Student: A tryptophan in a strand stands out at this site on the target, a DUF6968 domain-containing protein from Devosia. The binder is a nanobody.

Target sequence: MMIAGVRKMTVMTDAGERTVEIRMYLPEPAGPAWDCRYEIDWPEGTISSFAGGNDAIAALHAAIEKIGMELYMSRYHHERRMWWLKPWEGYGFPLPKGARDLLIGHDQRFYGLDADSEGGPD

Starting nanobody: EVQLLESGGGLVQAGDSLRLSCAASGRTSSTNTMGWFRQAPGKEREFVAAINLRFDFLYYADSVKGRFTISRDNAKNTVYLQMNSLKPEDTAIYYCAAGTTRYPNLSILAEEYDYWGQGTQVTVSS

Folding the sequences together gives this model.
Amino acid sequence: MMIAGVRKMTVMTDAGERTVEIRMYLPEPAGPAWDCRYEIDWPEGTISSFAGGNDAIAALHAAIEKIGMELYMSRYHHERRMWWLKPWEGYGFPLPKGARDLLIGHDQRFYGLDADSEGGPD
Amino acid sequence: EVQLLESGGGLVQAGDSLRLSCAASGRTSSTNTMGWFRQAPGKEREFVAAINLRFDFLYYADSVKGRFTISRDNAKNTVYLQMNSLKPEDTAIYYCAAGTTRYPNLSILAEEYDYWGQGTQVTVSS
Repeated sequence: MMIAGVRKMTVMTDAGERTVEIRMYLPEPAGPAWDCRYEIDWPEGTISSFAGGNDAIAALHAAIEKIGMELYMSRYHHERRMWWLKPWEGYGFPLPKGARDLLIGHDQRFYGLDADSEGGPD
Repeated sequence: EVQLLESGGGLVQAGDSLRLSCAASGRTSSTNTMGWFRQAPGKEREFVAAINLRFDFLYYADSVKGRFTISRDNAKNTVYLQMNSLKPEDTAIYYCAAGTTRYPNLSILAEEYDYWGQGTQVTVSS
């Protein structure tokens, strides 16, 4: 599989800072649909998953949103121990429409949203 | 308590398909993830696939991605593992597991699972 893009996040662990690499692959046909696969090298272990779509672009878009959900649902986001460029400025990934209230920092401002009293975890 | 019962194992030839089922019963309301692990003779138990039941996140080990598919019945309490293009190295006892972790990525870790089935044997001959 061919890599479409890579992003490196930083997390703070008990053993110090760790790089978390996110790899997204070019969409590939999967029967009548398309799959866009991705991997995330969490400190606890690499996860591998995918999102589907009716064509390659739909699968890619869905994968970007699904990666966003992976980040925002993680323990590291909940505990404010993860960042991309600056602490608490978001991760540069969108979320699906129904989950956009979870966005923080720049990710939130990109949509012109006002979160409740906080733009973070549950 | 949650009880897990695996079924669908057997002896098949390389290249064949098999479908494993895992039926969950008991107090399943706090179960957030279900997964499949396997253990081959003389090896440590390894992660195969998992589903986060809250968000439908699917996770696969590198060794099975593209060949195996985890899914669940919409009526719920049953999880499936469709295993296509089986290889001799897929030979193992396959265990279903259920856990309460709310963080999807932790579904790949065996220690996050509180309930385990007894296992079903899958043997793939060359």

How do they meet?

Tutor: All structures and binding outcomes here are computed, with no affinity measurements behind them. Numbering runs sequentially along each chain. That tryptophan, Trp42, lies against Asn105 in the nanobody's CDR3. CDR2 and the adjoining framework run along the target's Ile47 to Phe50 strand, and both CDRs reach the helical stretch from Lys66 to His78.

Student: Does mutating leucine 106 to arginine, in CDR3, give a worse binder than the starting design?

Tutor: Yes, it is predicted to bind far worse. Leu106 rests against the target's Glu44, so a positive charge might seem attractive, but the candidate has no reliable docked position. The leucine's compact nonpolar shape may matter more than a possible salt bridge.

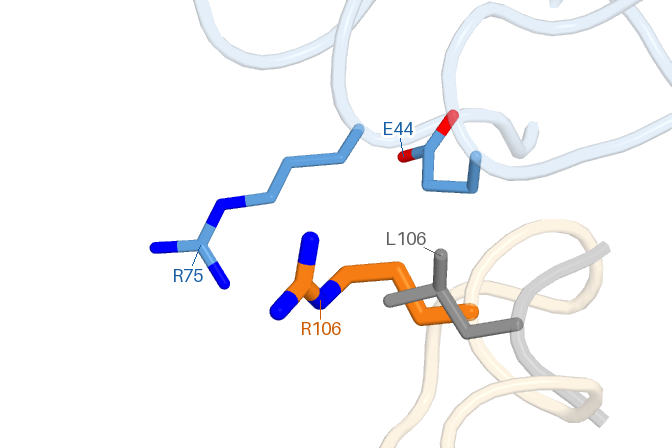
Leucine 106 to arginine near Glu44 and Arg75, with the old side chain gray, the new one orange and target residues blue. Throughout, dashed lines are the polar contacts of just the one model drawn; the text goes by what most predictions agree on, which may be fewer bonds.

Student: Is complex formation favoured or disfavoured by tyrosine 59 to lysine, in CDR2?

Tutor: Strongly disfavoured, in the prediction. Tyr59 lies on the target's Ile47, Ser49 and Glu70, and hydrogen-bonds to that glutamate. With lysine, no convincing arrangement emerges. A flexible chain probably cannot replace the ring's flat surface.

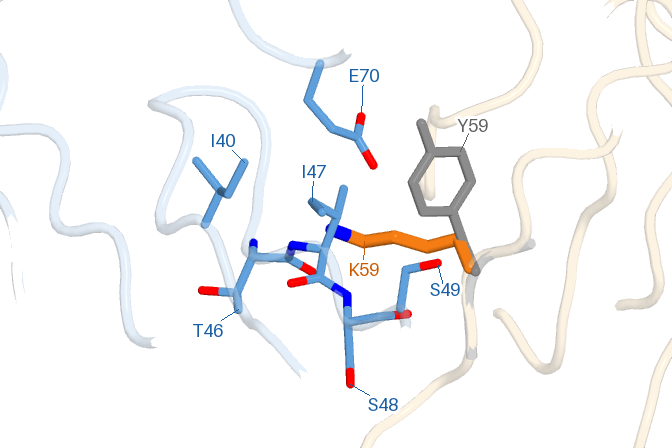
Tyrosine 59 to lysine, overlaid on the earlier pose, with the target's Ile47, Ser49 and Glu70.

Student: Does leucine 109 to threonine, in CDR3, make a better binder?

Tutor: No, a far worse one is expected. Leu109 also touches the target's Glu44, and with threonine the placement of the nanobody becomes uncertain. The shorter, more polar side chain may cover that surface poorly.

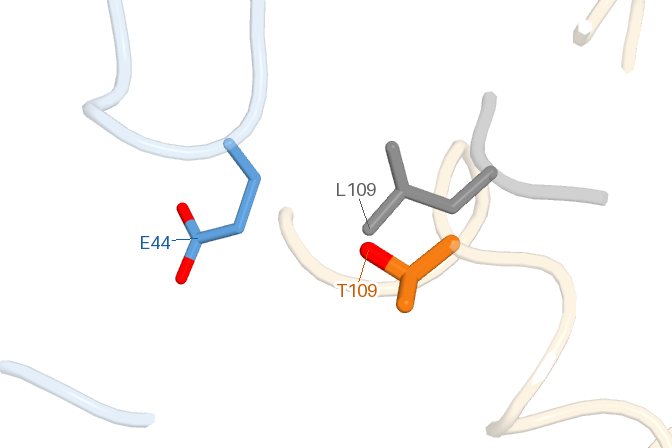
Leucine 109 to threonine beside the target's Glu44.

Student: Does leucine 109 to lysine strengthen or weaken the complex?

Tutor: It greatly weakens the predicted complex. Lysine offers length and a charge opposite to the target's Glu44, yet no dependable binding mode replaces the leucine contact. Together with threonine, this suggests a need for nonpolar bulk.

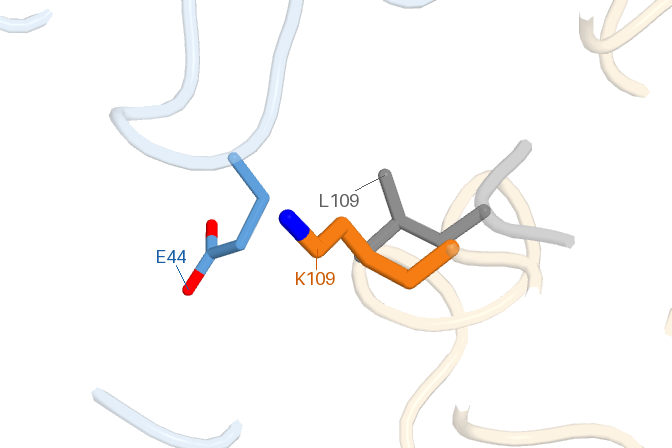
Leucine 109 to lysine, shown with the target's Glu44.

Student: Would phenylalanine 55 to tryptophan, in CDR2, leave binding unaffected?

Tutor: No, predicted binding drops sharply. Phe55 sits on the target's Met69 and Met73, whose sulfur-bearing side chains suit aromatic rings. The tryptophan candidate cannot be placed with confidence, perhaps because its larger ring system does not fit.

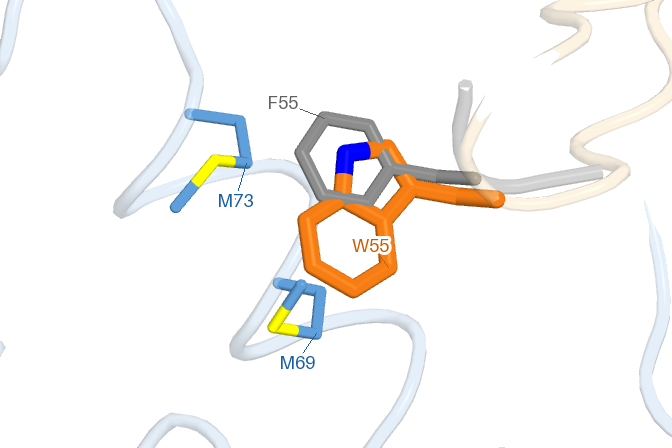
Phenylalanine 55 to tryptophan next to the target's Met69 and Met73.

Student: Is the nanobody a worse binder after asparagine 105 to glutamate, in CDR3?

Tutor: No, it is predicted to bind far better. Asparagine touches the target's Trp42. Glutamate keeps that contact, adds Ser74 and hydrogen-bonds to the backbone of Arg75. Its extra length plausibly brings a good acceptor within reach of a backbone NH. This candidate becomes the working design.

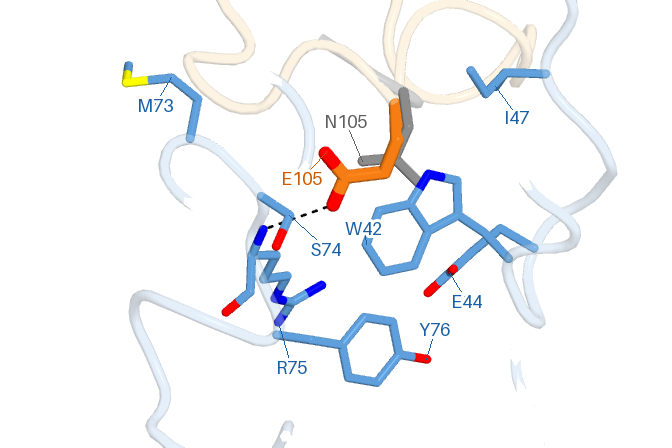
Asparagine 105 to glutamate among target residues including Trp42, Ser74 and Arg75.

Student: With Glu105 in place, does leucine 106 to arginine favour or disfavour the complex?

Tutor: It is computed to disfavour it heavily. Leucine again leans on the target's Glu44, and the arginine candidate again finds no settled position. The target's Arg75 is also nearby, so like charges may contribute.

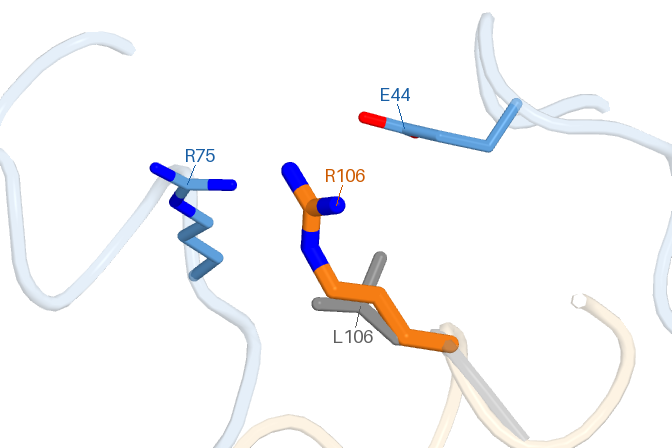
Leucine 106 to arginine, superimposed on the earlier pose, with the target's Glu44 and Arg75.

Student: Does asparagine 52 to phenylalanine, in CDR2, improve the binder?

Tutor: Yes, it is predicted to bind better. Neither residue touches the target consistently, so the contacts do not explain the gain. The ring might support the loop's shape, but that is conjecture. The working design now carries Phe52 and Glu105.

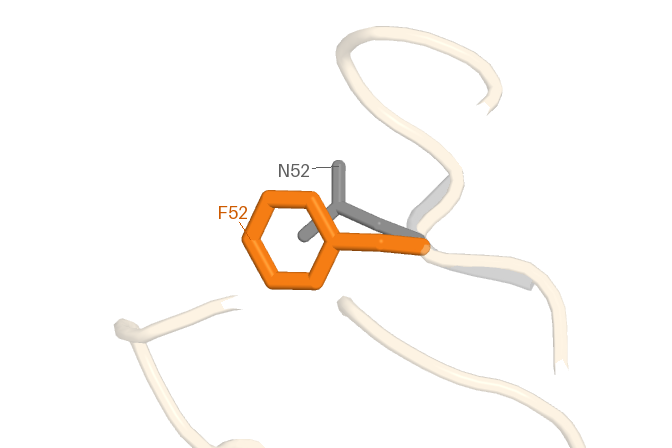
Asparagine 52 to phenylalanine, with no target residue close enough to draw.

Student: Is the complex stronger or weaker with phenylalanine 55 to arginine?

Tutor: Much weaker, as modelled. Phenylalanine covers the target's Met69 and Met73, whereas arginine yields no trustworthy docking. A charge probably suits this greasy patch badly, and the tryptophan result suggests that size matters too.

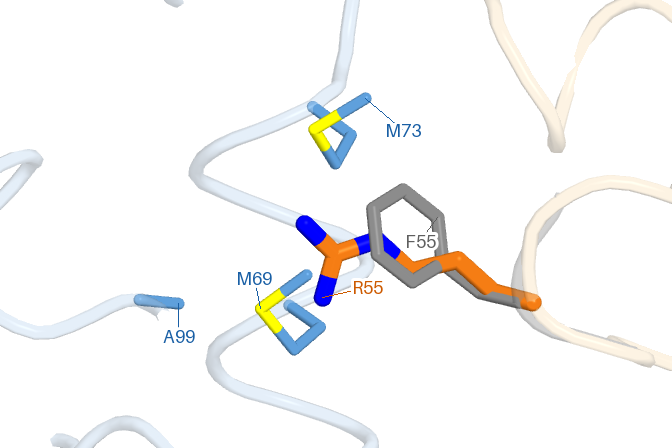
Phenylalanine 55 to arginine, laid onto the earlier pose, with the target's Met69, Met73 and Ala99.

Student: Is it true that proline 104 to leucine, in CDR3, leaves binding unaffected?

Tutor: Yes, predicted binding is essentially unchanged. Proline touches the target's Met73. Leucine keeps that contact, reaches Glu70 and forms a backbone-to-backbone hydrogen bond with Met73, which proline, lacking an NH, cannot donate. The binder's Phe52 also meets Met73, and its Leu106 meets the target's Arg75. Losing proline's rigidity may offset these additions. The working design keeps Pro104.

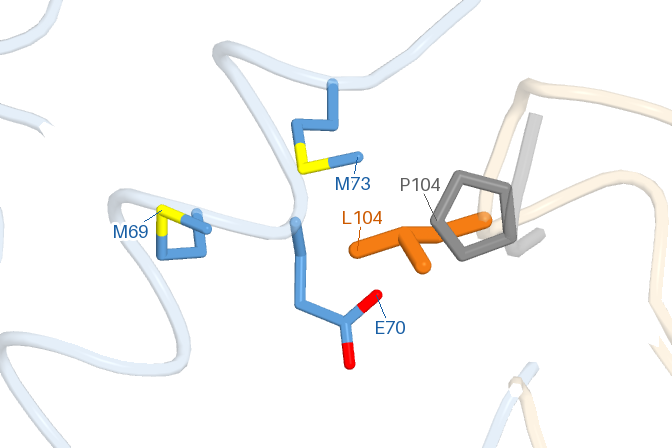
Proline 104 to leucine with the target's Met69, Glu70 and Met73.

Student: Does tyrosine 59 to lysine make the present working design a worse binder?

Tutor: Yes, far worse by prediction. Lysine forms a salt bridge with the target's Glu70 but gives up tyrosine's contacts with Ile47 and Ser49. The binder's Leu58 and Tyr60 lose their backbone hydrogen bonds to the target's Ser49 and Ser48, and its Asp62 no longer sits near the like-charged Glu39. The binder's Phe52 now touches the target's Met73, and its Phe55 reaches the target's Ala99 and Leu102. The nanobody appears to shift off the strand, a loss the salt bridge does not seem to repay.

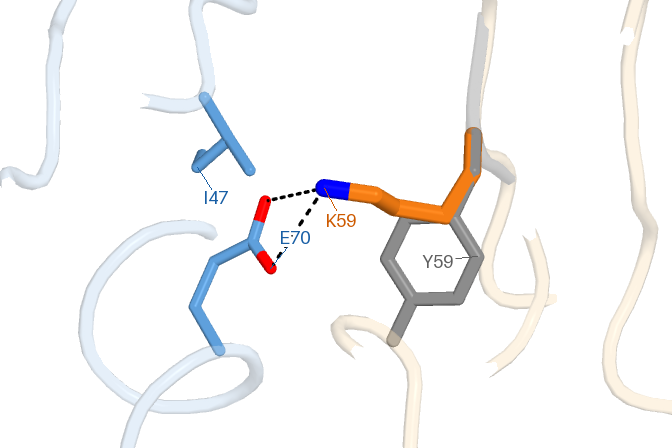
Tyrosine 59 to lysine, with the old binder laid onto the new pose, near the target's Ile47 and Glu70.

Student: Is complex formation helped or hindered by leucine 58 to valine, in CDR2?

Tutor: Neither, the predictions say. Both residues touch the target's Phe50 and make a backbone hydrogen bond to Ser49. That bond needs no particular side chain, which probably explains why the smaller one serves. Leu58 stays.

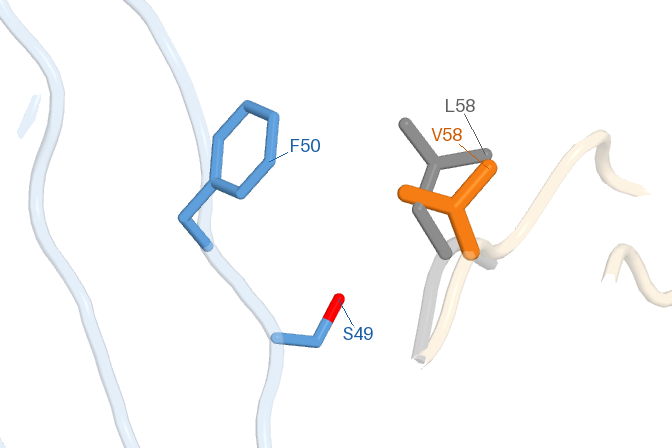
Leucine 58 to valine alongside the target's Ser49 and Phe50.

Student: Do we get a better binder from phenylalanine 57 to serine, in CDR2?

Tutor: No, the prediction is a far worse one. Phe57 spans Lys66, Met69 and Glu70 on the target's helix, and with serine no well-defined complex appears. A small hydroxyl side chain presumably leaves that broad surface uncovered.

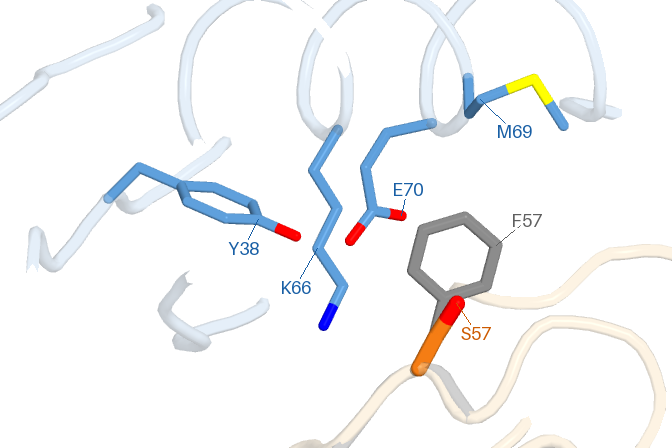
Phenylalanine 57 to serine, placed on the earlier pose, with the target's Tyr38, Lys66, Met69 and Glu70.

Student: Does leucine 109 to proline strengthen or weaken the complex?

Tutor: It is expected to weaken it severely. Leucine lies against the target's Glu44, while the proline candidate has no reliable placement. Proline may distort the loop, but like threonine and lysine it also lacks leucine's branched nonpolar tip, which could explain all these losses.

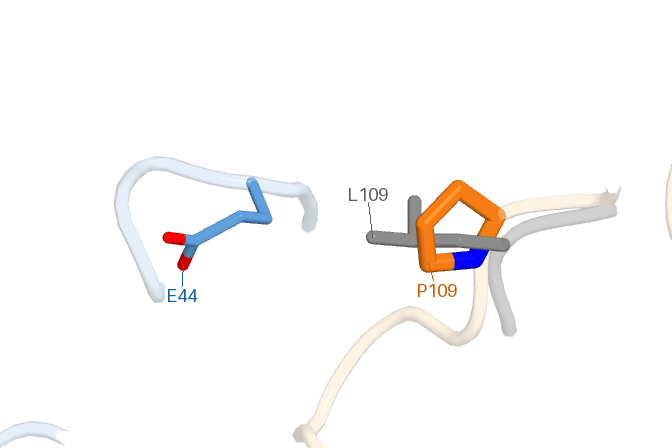
Leucine 109 to proline, overlaid on the earlier pose, by the target's Glu44.

Student: Would binding be unaffected by arginine 102 to serine, in CDR3?

Tutor: No, predicted binding falls, though less drastically. The binder's Arg102 only grazes the target's Met73 and His78, and serine retains just a faint touch on Met73. Such light contacts hardly explain the drop, so arginine may also help organise the loop.

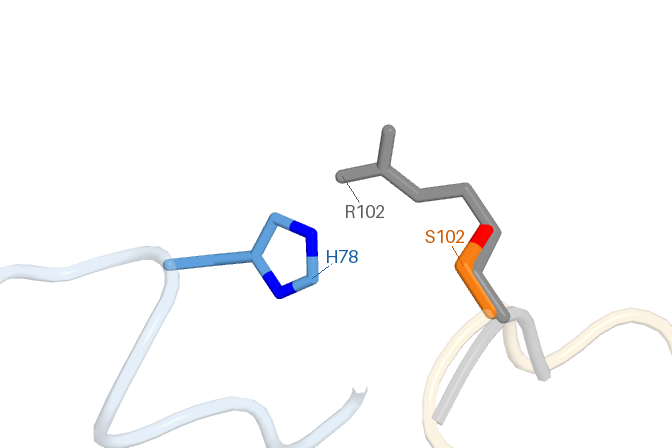
Arginine 102 to serine near the target's His78.

Student: Is the nanobody a worse binder after tyrosine 59 to histidine?

Tutor: No, it is predicted to bind about the same. Histidine keeps the contacts with the target's Ile47 and Glu70, including the hydrogen bond, but not Ser49. The binder's Tyr60 and Lys65 gain contact with the target's Ser48, and its Pro104 with Glu70, while its Ile108 loses Ile47. Set against lysine, this suggests that a hydrogen-bonding ring is what counts. Tyr59 remains.

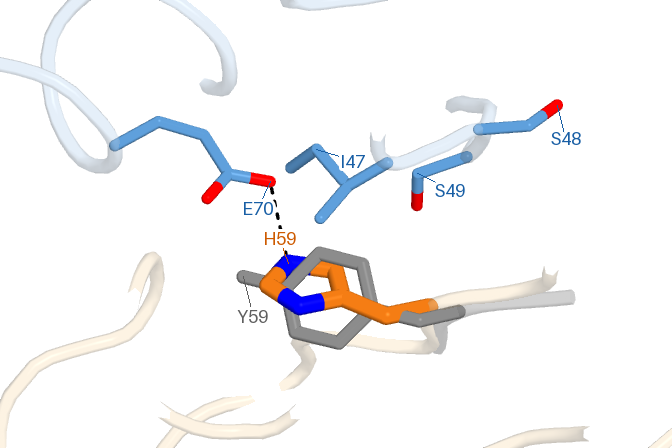
Tyrosine 59 to histidine with the target's Ile47, Ser48, Ser49 and Glu70.

Student: Does tyrosine 103 to aspartate, in CDR3, favour or disfavour complex formation?

Tutor: It strongly disfavours it, as computed. Tyr103 lies across the target's Ser74, Arg75 and His78, and hydrogen-bonds to the histidine. With aspartate the docking is unresolved. A short acid probably cannot replace the ring's reach and surface, even near an arginine.

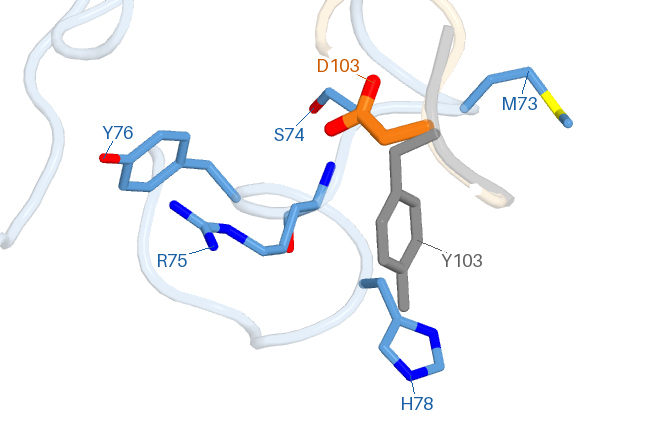
Tyrosine 103 to aspartate, superimposed on the earlier pose, with target residues including Ser74, Arg75 and His78.

Student: Which design is best overall?

Tutor: The one carrying asparagine 105 to glutamate and asparagine 52 to phenylalanine. It is predicted to bind far better than the start, with a confidently modelled interface.

Final sequence: EVQLLESGGGLVQAGDSLRLSCAASGRTSSTNTMGWFRQAPGKEREFVAAIFLRFDFLYYADSVKGRFTISRDNAKNTVYLQMNSLKPEDTAIYYCAAGTTRYPELSILAEEYDYWGQGTQVTVSS

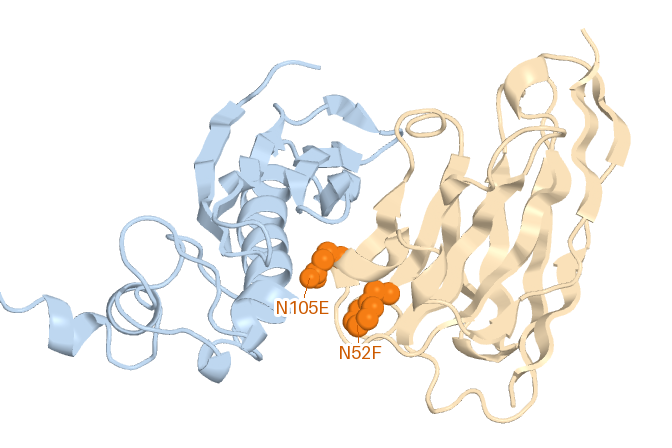
The whole final complex, with the target pale blue, the binder pale orange and the mutated side chains at 52 and 105 as orange spheres.

Student: So what does this target want from a binder?

Tutor: The predictions favour aromatic cover for its helical face: the binder's Phe55 on the methionines, Phe57 across Lys66, Met69 and Glu70, and Tyr103 against Ser74, Arg75 and His78. Binder position 59 needs a ring that can hydrogen-bond to the target's Glu70, either tyrosine or histidine, flanked by backbone bonds from positions 58 and 60 to the target's strand.

They also favour glutamate at binder position 105, reaching the target's Arg75 backbone, and leucines at 106 and 109 against its Glu44. Phenylalanine at 52 and arginine at 102 are preferred for less clear reasons, while 58 tolerates valine and 104 leucine.

They argue against enlarging or charging the binder's Phe55, swapping the rings at 57 or 103 for small polar residues, and putting threonine or proline at 109. Above all, they warn against trading a fitted ring or leucine for a positive charge merely because a target glutamate is nearby.